# Mutating a minibinder against a Zooshikella cold shock domain

The target is a cold shock domain-containing protein from Zooshikella.

Target sequence: MNTQCVGHVKWYCQNNGIGCIDIDGVIQVYINHSSFKEPGRYQLTPGQEVRLLLSRKGKGTHLASHVSPI

Starting binder sequence: HSANSEEERKALSRLLKRLLREFKRQAKKNKVFREFVRDMERDVKDVLKEGSLEDLAEHAEFLQEIIEAIVRGKQ

Structure prediction before any mutation:
């Protein structure tokens, strides 16, 4: 069960390709290169909006997929 | 059979615990990851307790990729 959301980049470490997306100040999800909708090198900045799919809402753990800059 | 599923869960749980320990060890080298470590530890504990086999496998794969990204990204 996947949910489309909009979130904001909380931080992004370009050297590692690892980041954190904040959704509504309530949910924080972590991303890596596989999380992006399209392969590539990204430069995300704090506050930047992204669209993403959350898998498995509820039960505490969310993983993001199909991350793309808006 | 059901015994196979239980053994598979135990194996994935052991793997996920080992990957969490390795992630913590690698991530502590970079203070940017301080909150990431805390949140991932909580998420893994929840998955170990309540997660499906798919949840366990997905988190193990995620941590493996993250560890590789940290190791390859150091320069």
């Amino acid at each position: 069960m996947n949910t489309q959301c909009v979130g904001h980049v909380k931080w992004y470490c370009q050297n590692n390709g690892i980041g954190c997306i904040d959704i509504d100040g309530v949910i924080q999800v972590y991303i890596n290169h596989s999380s992006f909708k399209e392969p590539g090198r990204y430069q995300l900045t704090p506050g930047q909006e992204v669209r993403l799919l959350l898998s498995r809402k509820g039960k505490g753990t969310h993983l993001a997929s199909h991350v793309s800059p808006i | 059979h059901s015994a196979n599923s239980e053994e598979e869960r135990k194996a994935l749980s052991r793997l996920l615990k080992r990957l969490l320990r390795e992630f913590k060890r690698q991530a502590k080298k970079n203070k940017v990851f301080r909150e990431f470590v805390r949140d991932m530890e909580r998420d893994v504990k929840d998955v170990l307790k309540e997660g499906s086999l798919e949840d366990l496998a997905e988190h193990a794969e995620f941590l493996q990729e993250i560890i590789e990204a940290i190791v390859r990204g150091k320069q």

All structures and binding outcomes here are computed rather than measured.

## 1. Phe33→Asp + Glu65→His

With Phe33→Asp + Glu65→His, the binder is predicted to grip the target far worse than the starting design, which remains the baseline. Originally, the binder's loop residue Phe33 rests against target Trp11, Cys13 and Ile18, while its Glu65, in helix 3, hydrogen-bonds to target Asn32 and Ser34. The mutant cannot be placed reliably. A carboxylate probably suits that nonpolar patch poorly, though either mutation could be responsible.

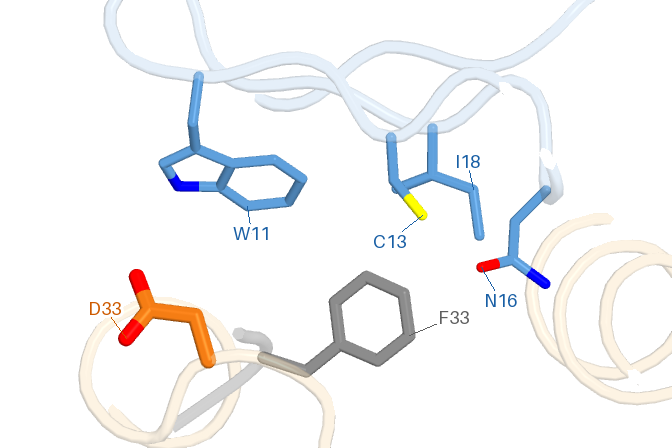
Phe33→Asp overlaid on the earlier pose, with the old side chain gray, the new one orange, and target Trp11, Cys13, Asn16 and Ile18 blue. Only one of the repeated predictions is pictured each time, with dashes for its possible hydrogen bonds; the text counts only contacts that most of the models share.

## 2. Phe36→Met + Lys74→Thr

The binder bearing Phe36→Met + Lys74→Thr outperforms the baseline in the prediction, and both mutations carry forward. In helix 2, Met36 keeps the ring's contacts with target Ile18 and Tyr30 but here lacks the one with Trp11. Loop residue Thr74 grazes target Asn16, where lysine had no lasting partner, and binder Phe62 gains target Leu63. Flexible methionine may let the helices settle better, but its share is not isolated.

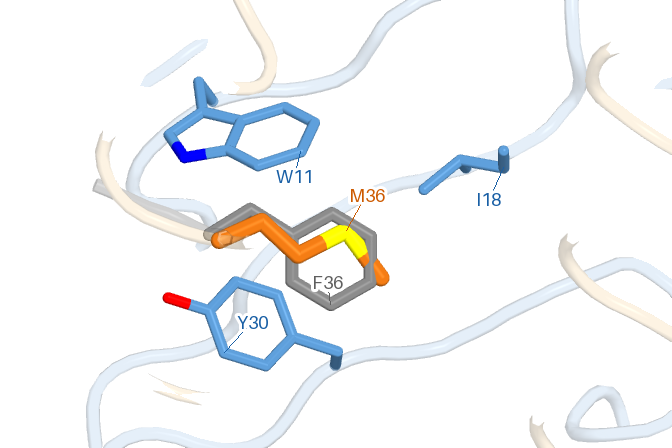
Phe36→Met beside target Trp11, Ile18 and Tyr30.

## 3. Glu35→His + Phe62→Leu

The Glu35→His + Phe62→Leu mutant's computed affinity appears far lower than the baseline's, so it is dropped. In the baseline, Glu35 on helix 2 forms a salt bridge with target Lys10, and Phe62 on helix 3 lies against target Tyr30 and Leu63. No dependable binding mode emerges for the mutant. Losing a charge pair and an aromatic surface together is a plausible cause.

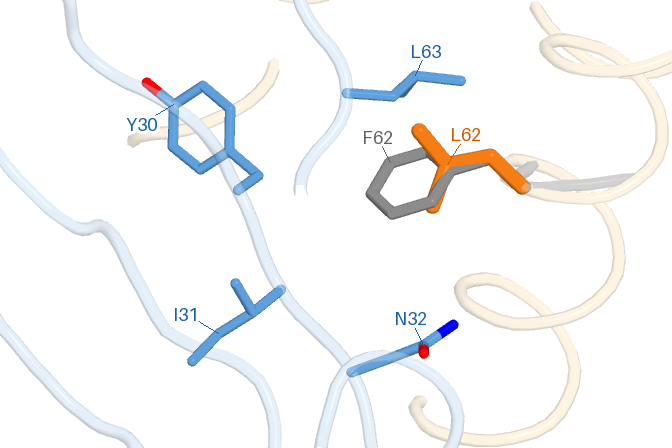
Phe62→Leu overlaid on the earlier pose, with target Tyr30, Ile31, Asn32 and Leu63.

## 4. Ile70→Leu

The predicted binding outcome for Ile70→Leu, relative to the baseline, is a gain, and this mutant becomes the baseline. Either residue at this helix 3 position contacts target Ile18 and hydrogen-bonds through its backbone to target Asn16. Elsewhere, binder Asp43 and His59 gain target Gly60, and binder Val47 reaches target Lys59. Binder His59 leaves target Leu63, and binder Glu65 loses its bond to target Ser34. Moving the side-chain branch seems to adjust how the binder sits.

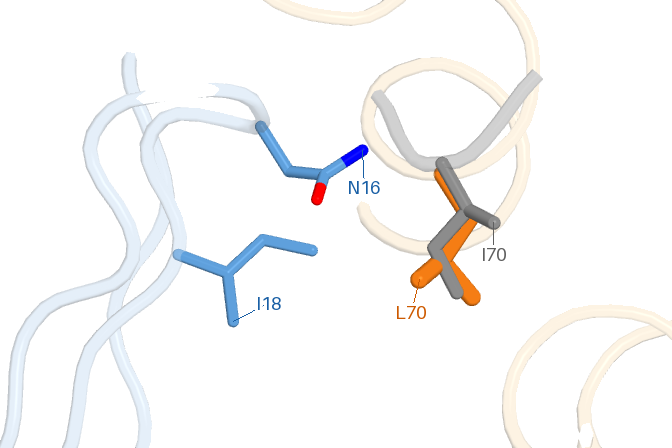
Ile70→Leu beside target Asn16 and Ile18.

## 5. His59→Glu + Phe62→Ile

Entry for the His59→Glu + Phe62→Ile mutant. Predicted verdict: an equivalent binder, so the baseline stays. On helix 3, Glu59 keeps histidine's contacts with target Gly60 and Thr61, adding a hydrogen bond to Thr61 and a salt bridge to target Arg56. Ile62 retains target Leu63 but trades Tyr30 for Thr61. Binder Asp55 and Glu58 also engage Arg56, while binder Asp39 and Ile66 lose packing. The polar gains may simply offset those losses.

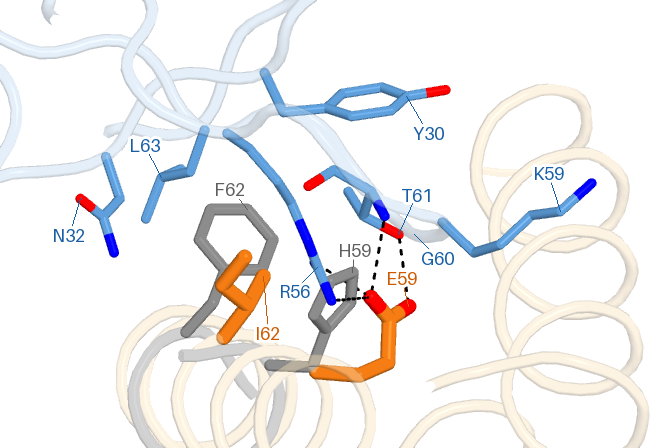
His59→Glu + Phe62→Ile among target Tyr30, Arg56, Gly60, Thr61 and Leu63.

## 6. Gln26→Glu + Glu65→Gln

If Gln26→Glu + Glu65→Gln is tested, it is expected to come out ahead of the baseline, and both mutations are kept. Binder position 26, in helix 1, has no persistent target contact before or after. Position 65 only brushes target Asn32 and Ser34 with either side chain. A negative charge moves away from the interface edge, but the contacts do not explain the gain.

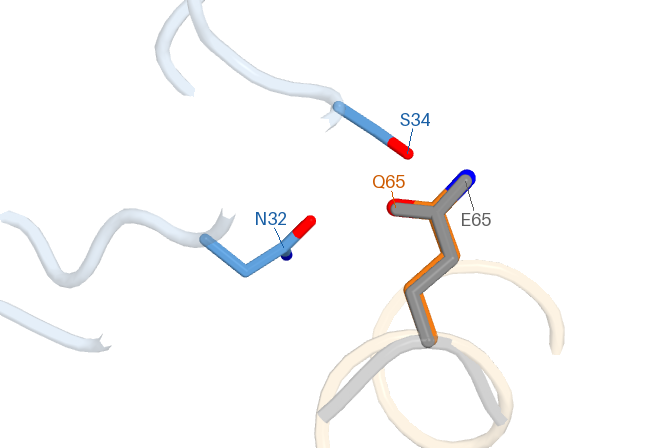
Glu65→Gln beside target Asn32 and Ser34.

## 7. Glu50→Asp + Thr74→Tyr

With Glu50→Asp + Thr74→Tyr, the modelled grip on the target is about the same, and neither mutation is adopted. Although shorter, Asp50 in helix 2 preserves the packing and salt bridge with target Lys59. Tyr74 keeps the backbone-to-backbone bond with target Asn15 and the contact with Asn16. It gives up threonine's side-chain hydrogen bond but reaches target Gly17 and Arg41, possibly an even exchange.

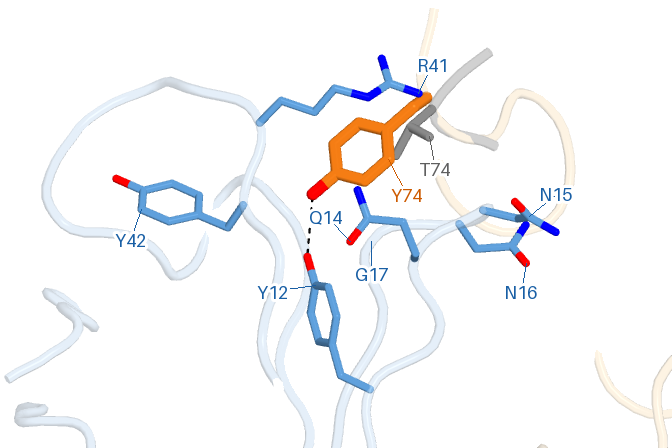
Thr74→Tyr near target Asn15, Asn16, Gly17 and Arg41.

## 8. Val32→Ile + Ala69→Ser

The binder bearing Val32→Ile + Ala69→Ser is computed to underperform the baseline and is set aside. Loop residue Ile32 presses on target Trp11 and Cys13, where valine only skimmed Trp11. In helix 3, Ser69 keeps alanine's contacts and adds a hydrogen bond to target Asn32. Salt bridges to target Lys57 appear, but binder Asp39 loses packing with target Tyr30, as do binder Val47 and Glu50 with target Lys59. The added bulk may shift the binder unfavorably.

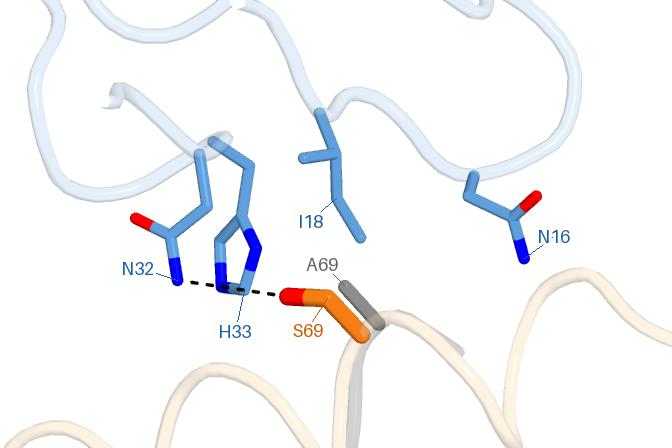
Ala69→Ser near target Asn16, Ile18, Asn32 and His33.

## 9. Gln65→Met + Ala69→Asn

Seemingly, the Gln65→Met + Ala69→Asn mutant has far lower predicted affinity than the baseline, which stands. Binder Gln65 is peripheral, whereas Ala69 sits against target Ile18 with its backbone bonded to target Asn16. The mutant yields no trustworthy complex. Together with the serine mutant, this hints that position 69 dislikes larger polar groups, although neither mutation is tested alone.

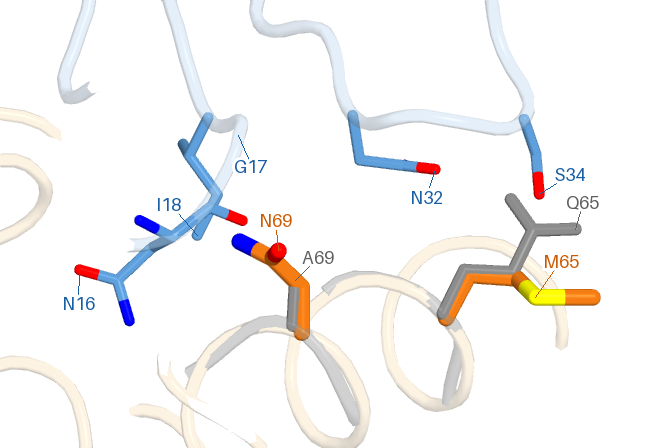
Gln65→Met + Ala69→Asn overlaid on the earlier pose, with target Asn16, Ile18, Asn32 and Ser34.

## 10. Glu35→Tyr + Glu50→Tyr

The computed outcome for Glu35→Tyr + Glu50→Tyr, set against the baseline, is a large loss, and both glutamates stay. They lie toward opposite ends of helix 2, pairing with target Lys10 and Lys59 respectively. The mutant's placement is uncertain, but neutral tyrosines cannot replace either salt bridge, which may leave the helix unanchored.

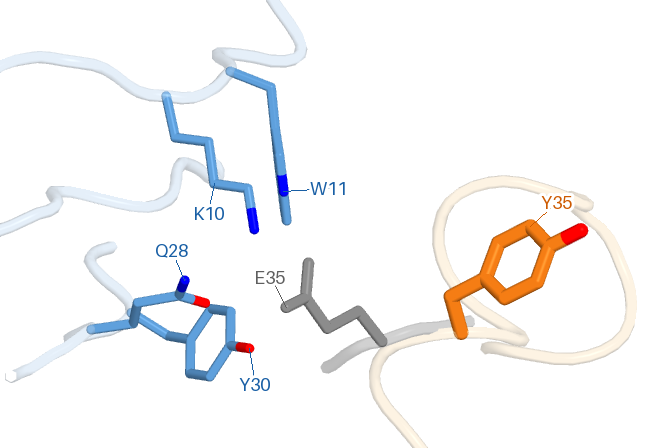
Glu35→Tyr overlaid on the earlier pose, with target Lys10, Trp11, Gln28 and Tyr30.

## 11. Asp39→Arg + Ile66→Leu

Entry for the Asp39→Arg + Ile66→Leu mutant. Modelled verdict: an equivalent binder, not carried forward. In helix 2, Arg39 still leans on target Tyr30, but its hydrogen bond moves from Tyr30 to target Gln28. In helix 3, Leu66 keeps target Ile18 and releases Asn32, which now bonds to binder Gln65. The charge reversal may be tolerated because both partners of position 39 are neutral.

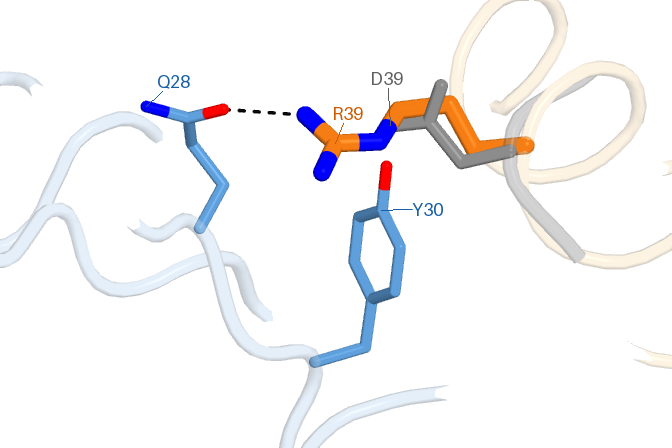
Asp39→Arg beside target Gln28 and Tyr30.

## 12. Glu35→Ala + Asp39→Trp

If Glu35→Ala + Asp39→Trp is tested, it is predicted to finish far behind the baseline, so it is discarded. No convincing bound arrangement is found. Alanine cannot pair with target Lys10, and tryptophan may crowd target Tyr30 where aspartate made a hydrogen bond. Every mutant lacking binder Glu35 fares very poorly, though always alongside another mutation.

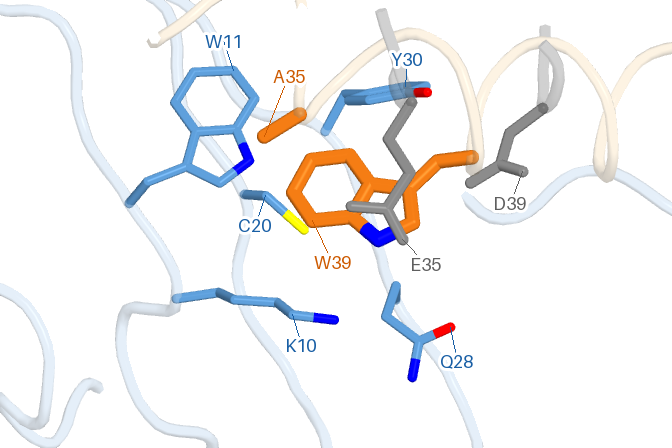
Glu35→Ala + Asp39→Trp overlaid on the earlier pose, with target Lys10, Trp11, Gln28 and Tyr30.

## 13. Asp39→Ala + Glu50→Asp

With Asp39→Ala + Glu50→Asp, the binder is expected to hold the target less well, and the baseline is unchanged. Ala39 still touches target Tyr30 but loses the hydrogen bond, while Asp50 maintains the bridge to target Lys59. Since Asp50 also appears in a mutant that matches the baseline, position 39 is the likelier cause. Aspartate and arginine both offer a hydrogen bond there that alanine cannot.

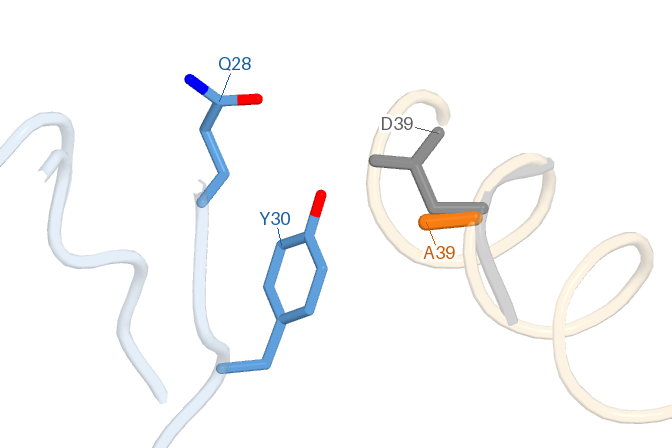
Asp39→Ala beside target Gln28 and Tyr30.

## 14. Glu54→Asp

The binder bearing Glu54→Asp performs like the baseline in the prediction, and the mutation is not kept. Glu54, in helix 3, only just reaches target Arg56, and the shorter aspartate has no consistent partner. That marginal contact apparently contributes little.

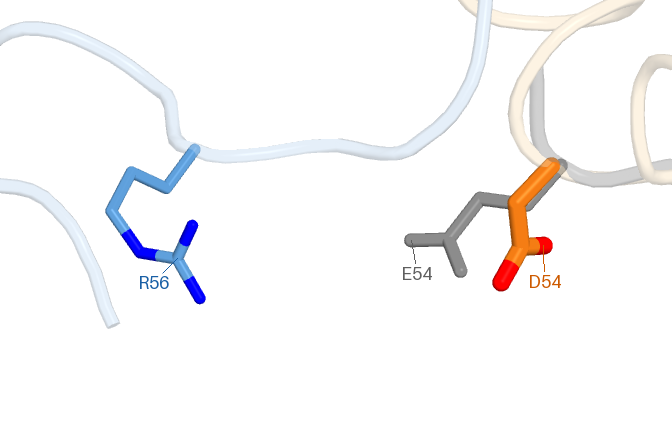
Glu54→Asp near target Arg56.

## 15. Asp55→Trp + His59→Leu

The Asp55→Trp + His59→Leu mutant's modelled affinity seems lower than the baseline's, so it is dropped. On helix 3, Asp55 and His59 originally hydrogen-bond to the backbone of target Lys59 and Thr61 respectively. Trp55 instead lies against target Lys57, Gly58 and Thr61, and Leu59 disengages. Despite new polar contacts elsewhere, binder Met40, Asp43 and Val47 lose packing on this target loop. Its backbone probably favors polar partners.

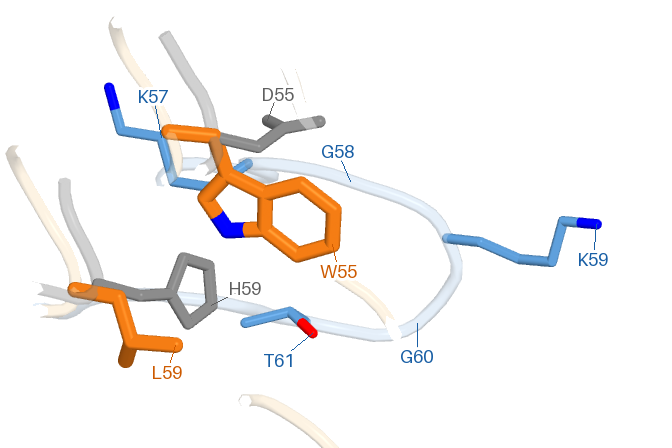
Asp55→Trp + His59→Leu with target Lys57, Gly58, Lys59, Gly60 and Thr61.

## 16. Asp43→Asn + Glu58→Gln

The predicted outcome for Asp43→Asn + Glu58→Gln, compared with the baseline, is a loss, and neither is retained. In helix 2, Asn43 stays against target Gly60 and Thr61 but lacks aspartate's hydrogen bond to Thr61, which also loses contact with binder Met40. In helix 3, Gln58 contacts target Leu63 as glutamate did. The missing bond, or reduced negative charge near a basic target loop, could account for the decline.

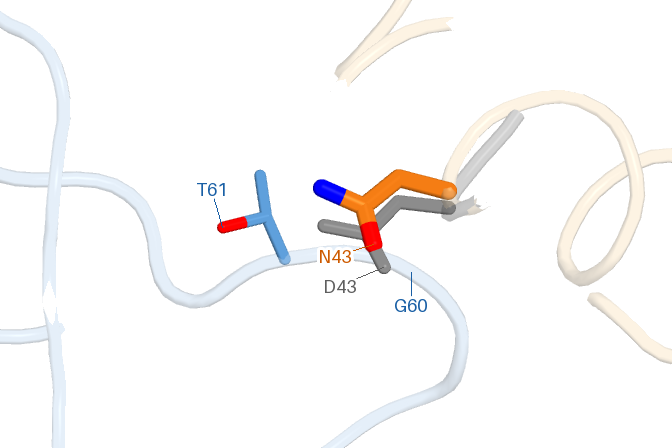
Asp43→Asn beside target Gly60 and Thr61.

## The final design and what the target favors

The best design is mutant 6, which carries Gln26→Glu + Phe36→Met + Glu65→Gln + Ile70→Leu + Lys74→Thr. It is predicted to bind far better than the start, with a confidently modelled interface.

Final sequence: HSANSEEERKALSRLLKRLLREFKREAKKNKVFREMVRDMERDVKDVLKEGSLEDLAEHAEFLQQIIEALVRGTQ

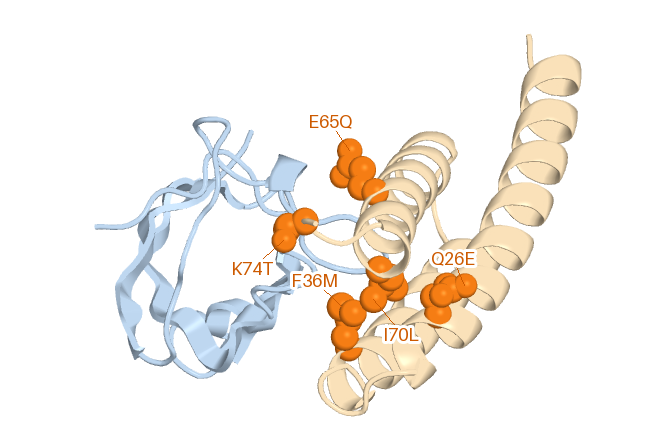
The final complex, with the target pale blue, the binder pale orange and side chains that differ from the start as orange spheres.

The predictions favor nonpolar cover for target Trp11, Cys13, Ile18, Tyr30 and Leu63, supplied by binder Phe33, Met36, Phe62, Ile66, Ala69 and Leu70. Leucine at 70 is the only improvement isolated by a single mutation, and position 69 appears best kept small.

Around this patch, they favor acidic binder residues at 35 and 50, facing target Lys10 and Lys59, and a hydrogen-bonding side chain at 39 near target Tyr30. Binder Asp43, Asp55 and His59 provide hydrogen bonds to the target loop from Lys59 to Thr61, with binder Met40 and Val47 packed alongside. At the other edge, binder Thr74 bonds to the backbone of target Asn15.

Judging from paired mutations, the predictions disfavor a charge at binder position 33, removal of Glu35, larger polar residues at 69, and loss of the hydrogen bonds to that target loop. Extra contacts alone are a poor guide, since mutants that add them while surrendering established packing can come out level or behind.